# An antibody Fv on the helical face of an ESAT-6-like protein

The binder covers a helical surface on an ESAT-6-like protein from Erysipelotrichaceae, where charged and polar side chains surround a few aromatic and aliphatic ones. The binder is an antibody Fv, made of a heavy-chain and a light-chain variable domain. All structures and binding outcomes here are computational estimates, and none has been measured.

Target sequence: MRSIAVEPEQLEASAARIEEHNQDYSRAYAQLFDAVDTMKAGWQGKDNTAFSTQISKFQTDFREMSVLCSQYAEFLRNSAKSYRQMQEDLASQAANLAQ

Starting design: VH: EVQLQQSGPELVKPGASVKMSCKASGYTFTDGDMNWVKQSHGKSLEWIGRIYPGDGDTFYNQKFKGKATLTVDKSSRTAHMELRSLTSADSALYFCVRGGGEFSPYGLYWGQGTTVTVSS VL: DILLTQSPAILSVSPGERVSFSCRASQSVTVELHWYQQRTNGSPRLVIKYATTLLSGIPSRFSGSGSGTDFTLSINSVESEDIADYYCQQNFYDPPTFGGGTKLEIK

Numbering runs sequentially along each chain and follows no antibody scheme. Binder residues are labelled heavy-chain or light-chain, and unlabelled residues belong to the target. Each variant is built on the working design, the best so far, and compared with it.

## The heavy-chain CDR-H3 loop

Once arginine is introduced in place of heavy-chain Ser104, the interaction is predicted to weaken. The serine hydrogen-bonds to Asp37 through both side chain and backbone. Arginine forms a salt bridge there and lies against Asp34, but the serine's bonds disappear, as does the backbone bond from heavy-chain Glu102 to Asp37. The long side chain probably disturbs a close fit that charge pairing cannot replace.

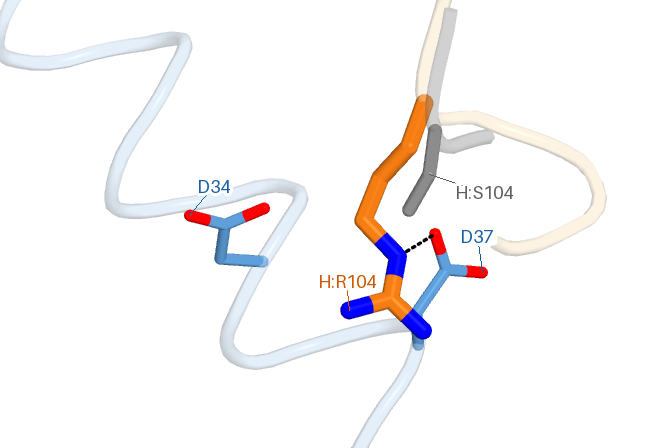
Arginine in place of heavy-chain Ser104 near Asp34 and Asp37, with the old side chain gray, the new one orange and target residues blue. Dashes in these pictures mark polar contacts in a single prediction; some don't hold up in repeat predictions, and the text doesn't count them.

For tyrosine in place of heavy-chain Phe103 with isoleucine in place of light-chain Asn91, the computed verdict is neutral. The phenylalanine rests among Phe33, Val36, Asp37, Ser52, Ile55, Ser56 and Gln59, and tyrosine keeps most of these neighbours. Position 91, in CDR-L3, only grazes Arg63 with either side chain. The interface changes little, and the starting design stays.

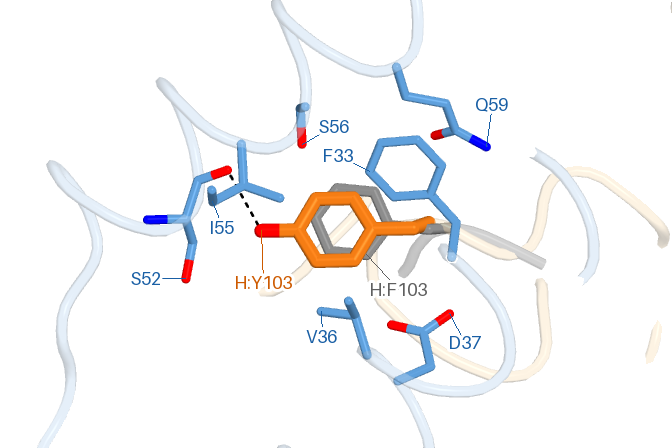
Tyrosine in place of heavy-chain Phe103, with Phe33, Val36, Asp37, Ile55 and Gln59.

With proline in place of heavy-chain Gly101 and tyrosine in place of heavy-chain Phe103, the predicted change in binding is negligible. Proline leans on Asp37 and Lys40, where glycine offers almost nothing, while the ring's packing shrinks to Phe33 and Gln59. Gains and losses may cancel, and neither substitution is kept.

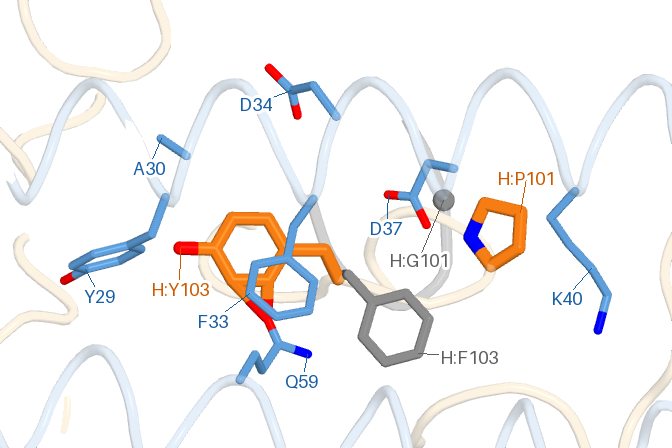
Proline in place of heavy-chain Gly101 and tyrosine in place of heavy-chain Phe103, near Phe33, Asp37, Lys40 and Gln59.

## The light chain beside Ser26, Tyr29 and Asp34

The variant with tyrosine in place of both light-chain Glu32 and light-chain Lys49 is expected to bind far more weakly than the working design. The glutamate, in CDR-L1, hydrogen-bonds to Tyr29 and pairs with Arg63, while the framework lysine pairs with Asp34. The variant has no reliable modelled position on the target. Trading two complementary charges for bulky rings is a plausible cause, though their shares cannot be separated.

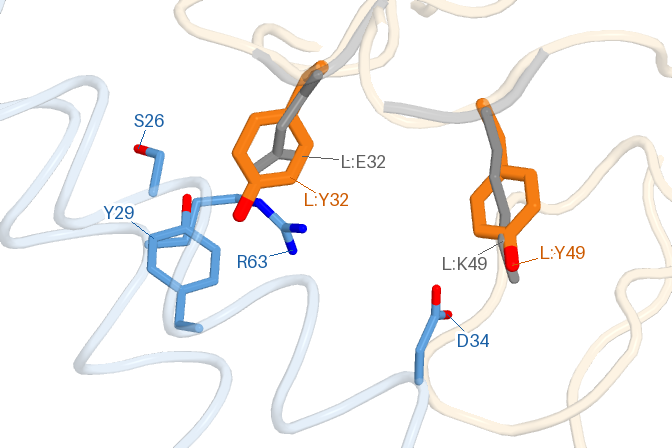
Tyrosines in place of light-chain Glu32 and Lys49, laid onto the earlier pose beside Tyr29, Asp34 and Arg63.

It seems from the modelling that glutamine in place of light-chain Val31 is unfavorable to binding. Valine fits against Ser26 and Arg27, whereas the glutamine variant cannot be placed with confidence. A compact, nonpolar side chain may suit this spot better than a long, polar one.

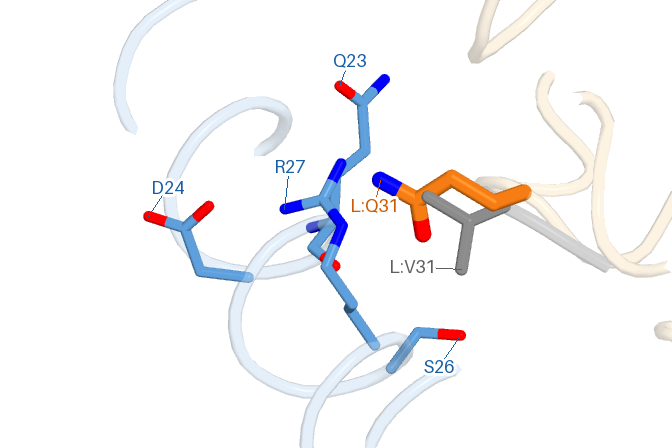
Glutamine in place of light-chain Val31, near Gln23, Ser26 and Arg27.

With tyrosine in place of heavy-chain Phe103 and lysine in place of light-chain Tyr50, predicted affinity falls sharply. The original CDR-L2 ring covers Ala30 and Asp34, and the variant yields no trustworthy complex. Because heavy-chain Tyr103 is tolerated in earlier pairings, suspicion falls on the lysine, which could complement Asp34 but lacks a broad, flat face.

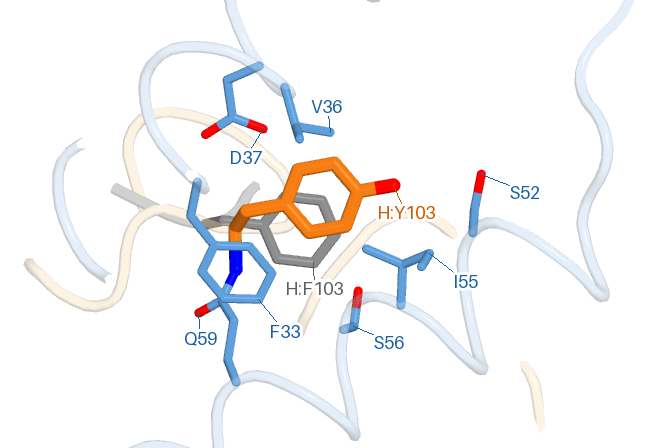
Tyrosine in place of heavy-chain Phe103, with Phe33, Val36, Asp37, Ser56 and Gln59.

## The loops around Arg63

Once tyrosine is introduced in place of heavy-chain Phe103 and phenylalanine in place of light-chain Pro96, the interaction is predicted to strengthen. The tyrosine moves away from Phe33 to lie along Gln59 and Thr60 and hydrogen-bond to Arg63. The new CDR-L3 ring brushes Arg63, where proline has no lasting contact, and light-chain Asp94 gains a salt bridge to that arginine.

Meanwhile CDR-H3 gives up backbone bonds to Asp37, and heavy-chain Asp31 loses its salt bridge to Lys40. The binder appears to resettle around Arg63. Neither substitution is tested alone, so the pair shares the credit, and both enter the working design.

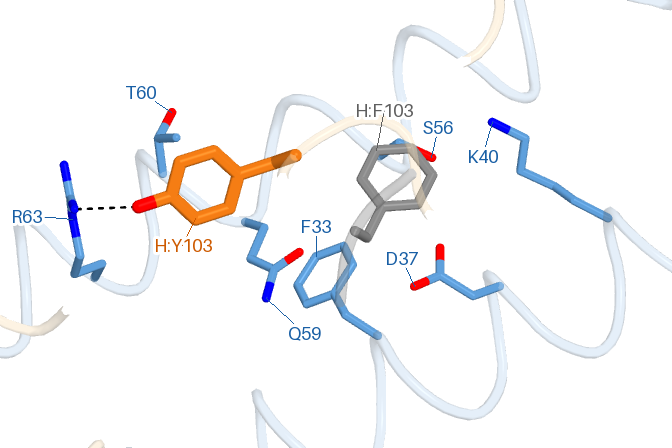
Tyrosine in place of heavy-chain Phe103, with Phe33, Gln59, Thr60 and Arg63.

For phenylalanine in place of heavy-chain Tyr103 with tyrosine in place of light-chain Phe92, the computed verdict is neutral. The light-chain ring still covers Ser66, Val67 and Ser70 and adds hydrogen bonds to that patch and to Asn22. The heavy-chain ring loses Thr60 and its bond to Arg63. These changes may offset each other, or the new bonds may merely replace bonds to water.

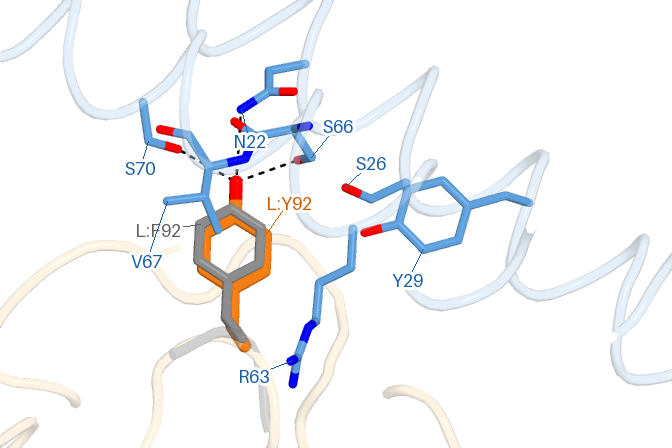
Tyrosine in place of light-chain Phe92, with Asn22, Ser66, Val67 and Ser70.

With serine in place of light-chain Asp94, the predicted change in binding is again negligible. The aspartate's salt bridge to Arg63 vanishes, and serine finds no stable partner. However, light-chain Glu32 now pairs with the arginine, which suggests that one nearby acid can stand in for another. The working design keeps its aspartate.

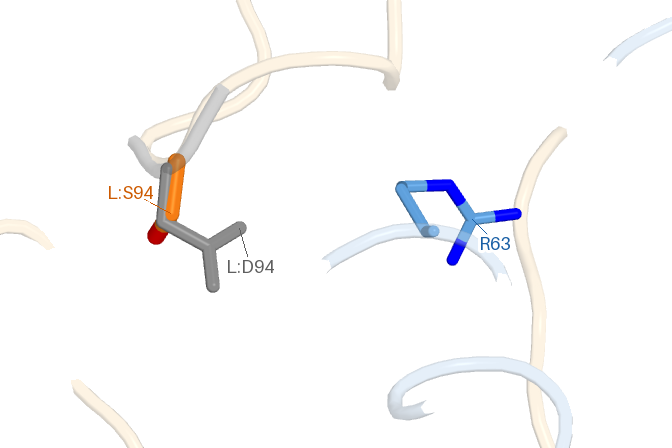
Serine in place of light-chain Asp94, beside Arg63.

The variant with phenylalanine in place of heavy-chain Tyr103 and tyrosine in place of light-chain Phe96 is expected to bind on par with the working design. The heavy-chain ring exchanges Thr60 and Arg63 for Ser56 while keeping Gln59, and either light-chain ring only skims Arg63. The hydrogen bond from heavy-chain Tyr103 to Arg63 therefore looks dispensable.

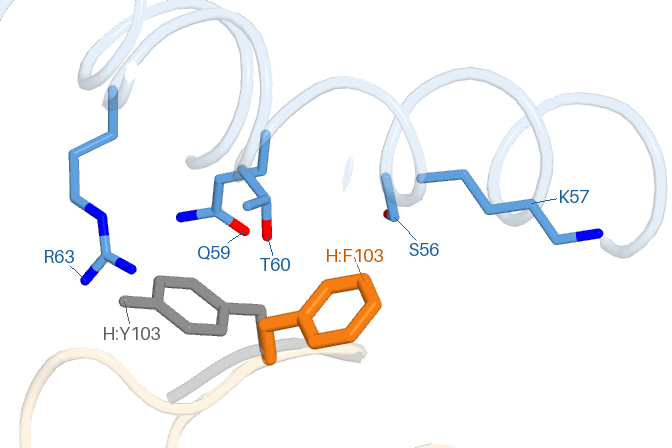
Phenylalanine in place of heavy-chain Tyr103, with Ser56, Gln59, Thr60 and Arg63.

It seems from the modelling that phenylalanine in place of heavy-chain Tyr103, combined with aspartate in place of light-chain Glu32, is unfavorable to binding. The ring returns to its original site by Phe33 and Val36. Aspartate keeps the charge but is one carbon shorter, and it loses the hydrogen bond and packing with Tyr29. Since the phenylalanine is tolerated in other pairings, the shortened reach is the likelier cause.

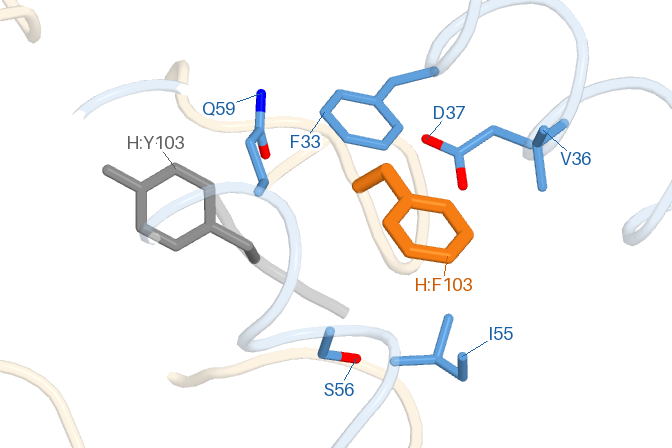
Phenylalanine in place of heavy-chain Tyr103, with the old binder laid onto the new pose near Phe33, Val36, Asp37 and Ile55.

## CDR-L3 and the patch at Ser66, Val67 and Ser70

With glutamine in place of both heavy-chain Gly101 and light-chain Phe92, predicted affinity goes down. The heavy-chain glutamine gains a backbone bond to Asp37 and reaches Lys40 and Ala41, but heavy-chain Tyr103 loses Thr60 and Arg63. The light-chain glutamine replaces a ring's coverage of the patch with a hydrogen bond to Ser66. Lost packing may outweigh the polar gains, though either substitution could be responsible.

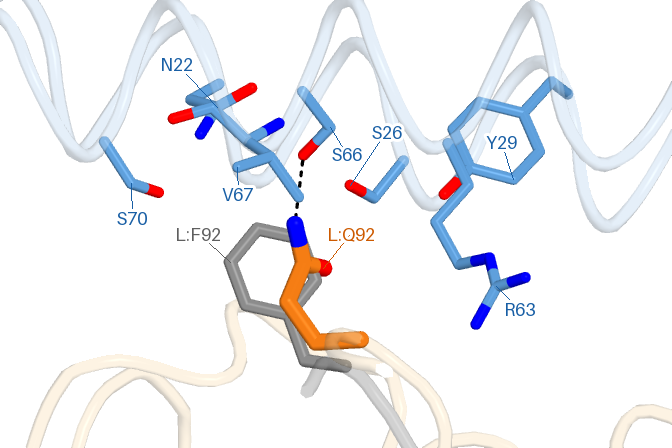
Glutamine in place of light-chain Phe92, with Ser66, Val67 and Ser70.

Once lysine is introduced in place of heavy-chain Asp55 and methionine in place of light-chain Phe92, the predicted interaction stays much the same. The CDR-H2 aspartate has only marginal contact with Lys57, and the lysine has no steady partner, so little seems to be at stake. Methionine gives up Ser70 but still covers Ser66 and Val67 and makes a backbone bond to Arg63, apparently serving about as well as the ring.

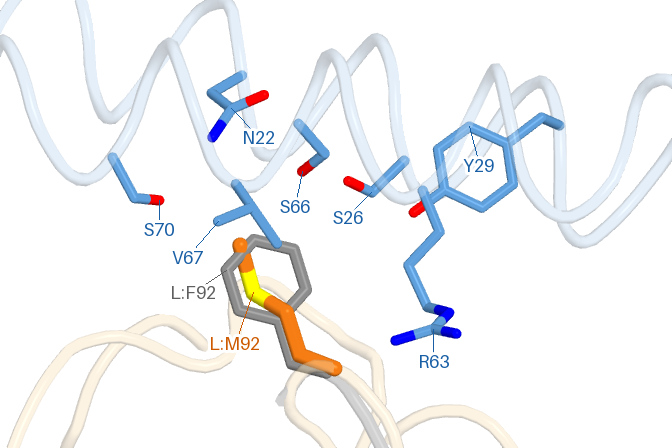
Methionine in place of light-chain Phe92, with Arg63, Ser66, Val67 and Ser70.

For histidine in place of light-chain Phe92, the computed verdict is stabilizing. Histidine preserves the packing against Ser66 and Val67 and hydrogen-bonds to Ser70, while heavy-chain Asp31 regains its salt bridge to Lys40. Tyrosine at this position also bonds to Ser70 without a net gain, albeit alongside another substitution, so the advantage may lie in a smaller ring that is both flat and polar. The histidine joins the working design.

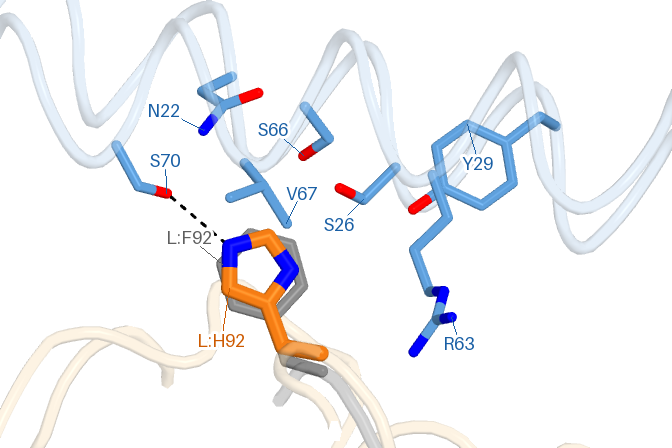
Histidine in place of light-chain Phe92, with Ser66, Val67 and Ser70.

With leucine in place of light-chain Val31 and tyrosine in place of light-chain His92, the predicted change in binding is a large decrease. Valine sits against Gln23, Ser26 and Arg27, and the variant has no dependable binding pose. Giving up histidine may cost something, but tyrosine is accommodated there in an earlier variant. Both larger replacements for the valine leave the pose uncertain, which points to limited room.

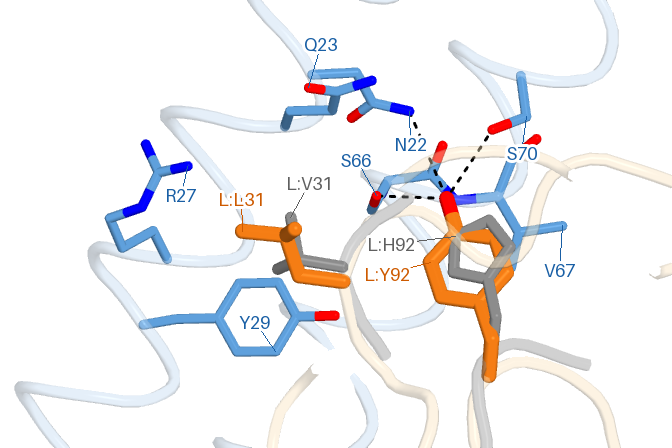
Leucine in place of light-chain Val31 and tyrosine in place of light-chain His92, near Gln23, Arg27, Ser66, Val67 and Ser70.

The variant with lysine in place of light-chain Asn91 and phenylalanine in place of light-chain Tyr93 is expected to bind more strongly than the working design. Phenylalanine keeps the contact with Val67 and extends it to Ser70. Lysine loses the asparagine's backbone bond to Arg63 and hardly meets the target, so its contacts explain no gain.

Farther away, heavy-chain Thr30, Gly32 and Tyr52 engage Thr49, Ser56 and Thr60, respectively, while heavy-chain Glu102 leaves both the repelling Asp37 and its partner Lys40. The benefit may come from this wider adjustment, and both substitutions are carried forward.

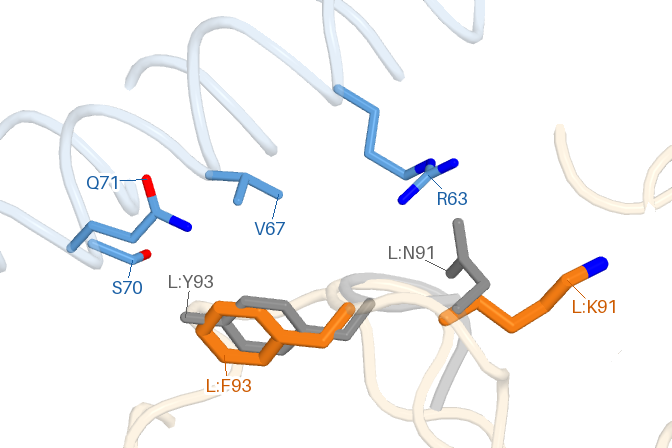
Lysine in place of light-chain Asn91 and phenylalanine in place of light-chain Tyr93, near Arg63, Val67 and Ser70.

It seems from the modelling that valine in place of light-chain Phe93 is strongly unfavorable to binding. Valine still touches Val67 but no longer reaches Ser70, and heavy-chain Tyr52 and Tyr103 lose contacts too. Hydrophobicity alone appears insufficient, and a full ring may help hold the whole binder in position.

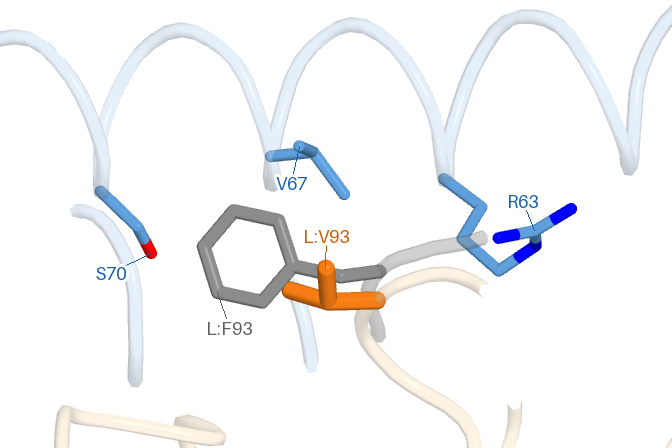
Valine in place of light-chain Phe93, with Arg63, Val67 and Ser70.

## The interface as a whole

The best design carries heavy-chain Tyr103 and light-chain Lys91, His92, Phe93 and Phe96. It is predicted to bind far better than the starting design, although its modelled interface is only moderately confident.

Final design: VH: EVQLQQSGPELVKPGASVKMSCKASGYTFTDGDMNWVKQSHGKSLEWIGRIYPGDGDTFYNQKFKGKATLTVDKSSRTAHMELRSLTSADSALYFCVRGGGEYSPYGLYWGQGTTVTVSS VL: DILLTQSPAILSVSPGERVSFSCRASQSVTVELHWYQQRTNGSPRLVIKYATTLLSGIPSRFSGSGSGTDFTLSINSVESEDIADYYCQQKHFDPFTFGGGTKLEIK

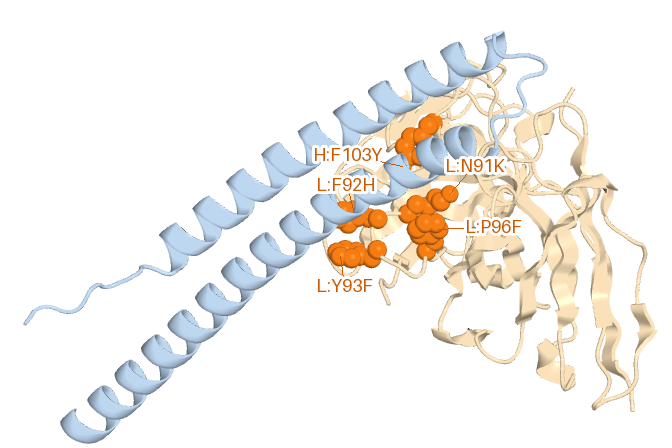
The final complex, with the target pale blue, the binder pale orange and side chains that differ from the start as orange spheres.

The predictions favor rings over the patch at Ser66, Val67 and Ser70, with histidine at light-chain 92 and phenylalanine at light-chain 93. They also favor aromatic side chains at heavy-chain 103, near Phe33 and Gln59, and at light-chain 96, beside Arg63. Arg63 keeps an acidic partner in the better designs, though which acid supplies it seems flexible.

Along the other helical stretch, the predictions favor keeping compact light-chain Val31 against Ser26 and Arg27, light-chain Glu32 with its reach to Tyr29, and light-chain Tyr50 over Ala30. The evidence for the latter two comes only from paired substitutions. The changes to avoid are enlarging light-chain Val31, shrinking light-chain Phe93 and putting arginine at heavy-chain 104. On this modelled surface, an added salt bridge or hydrogen bond tends to help only when the surrounding packing survives.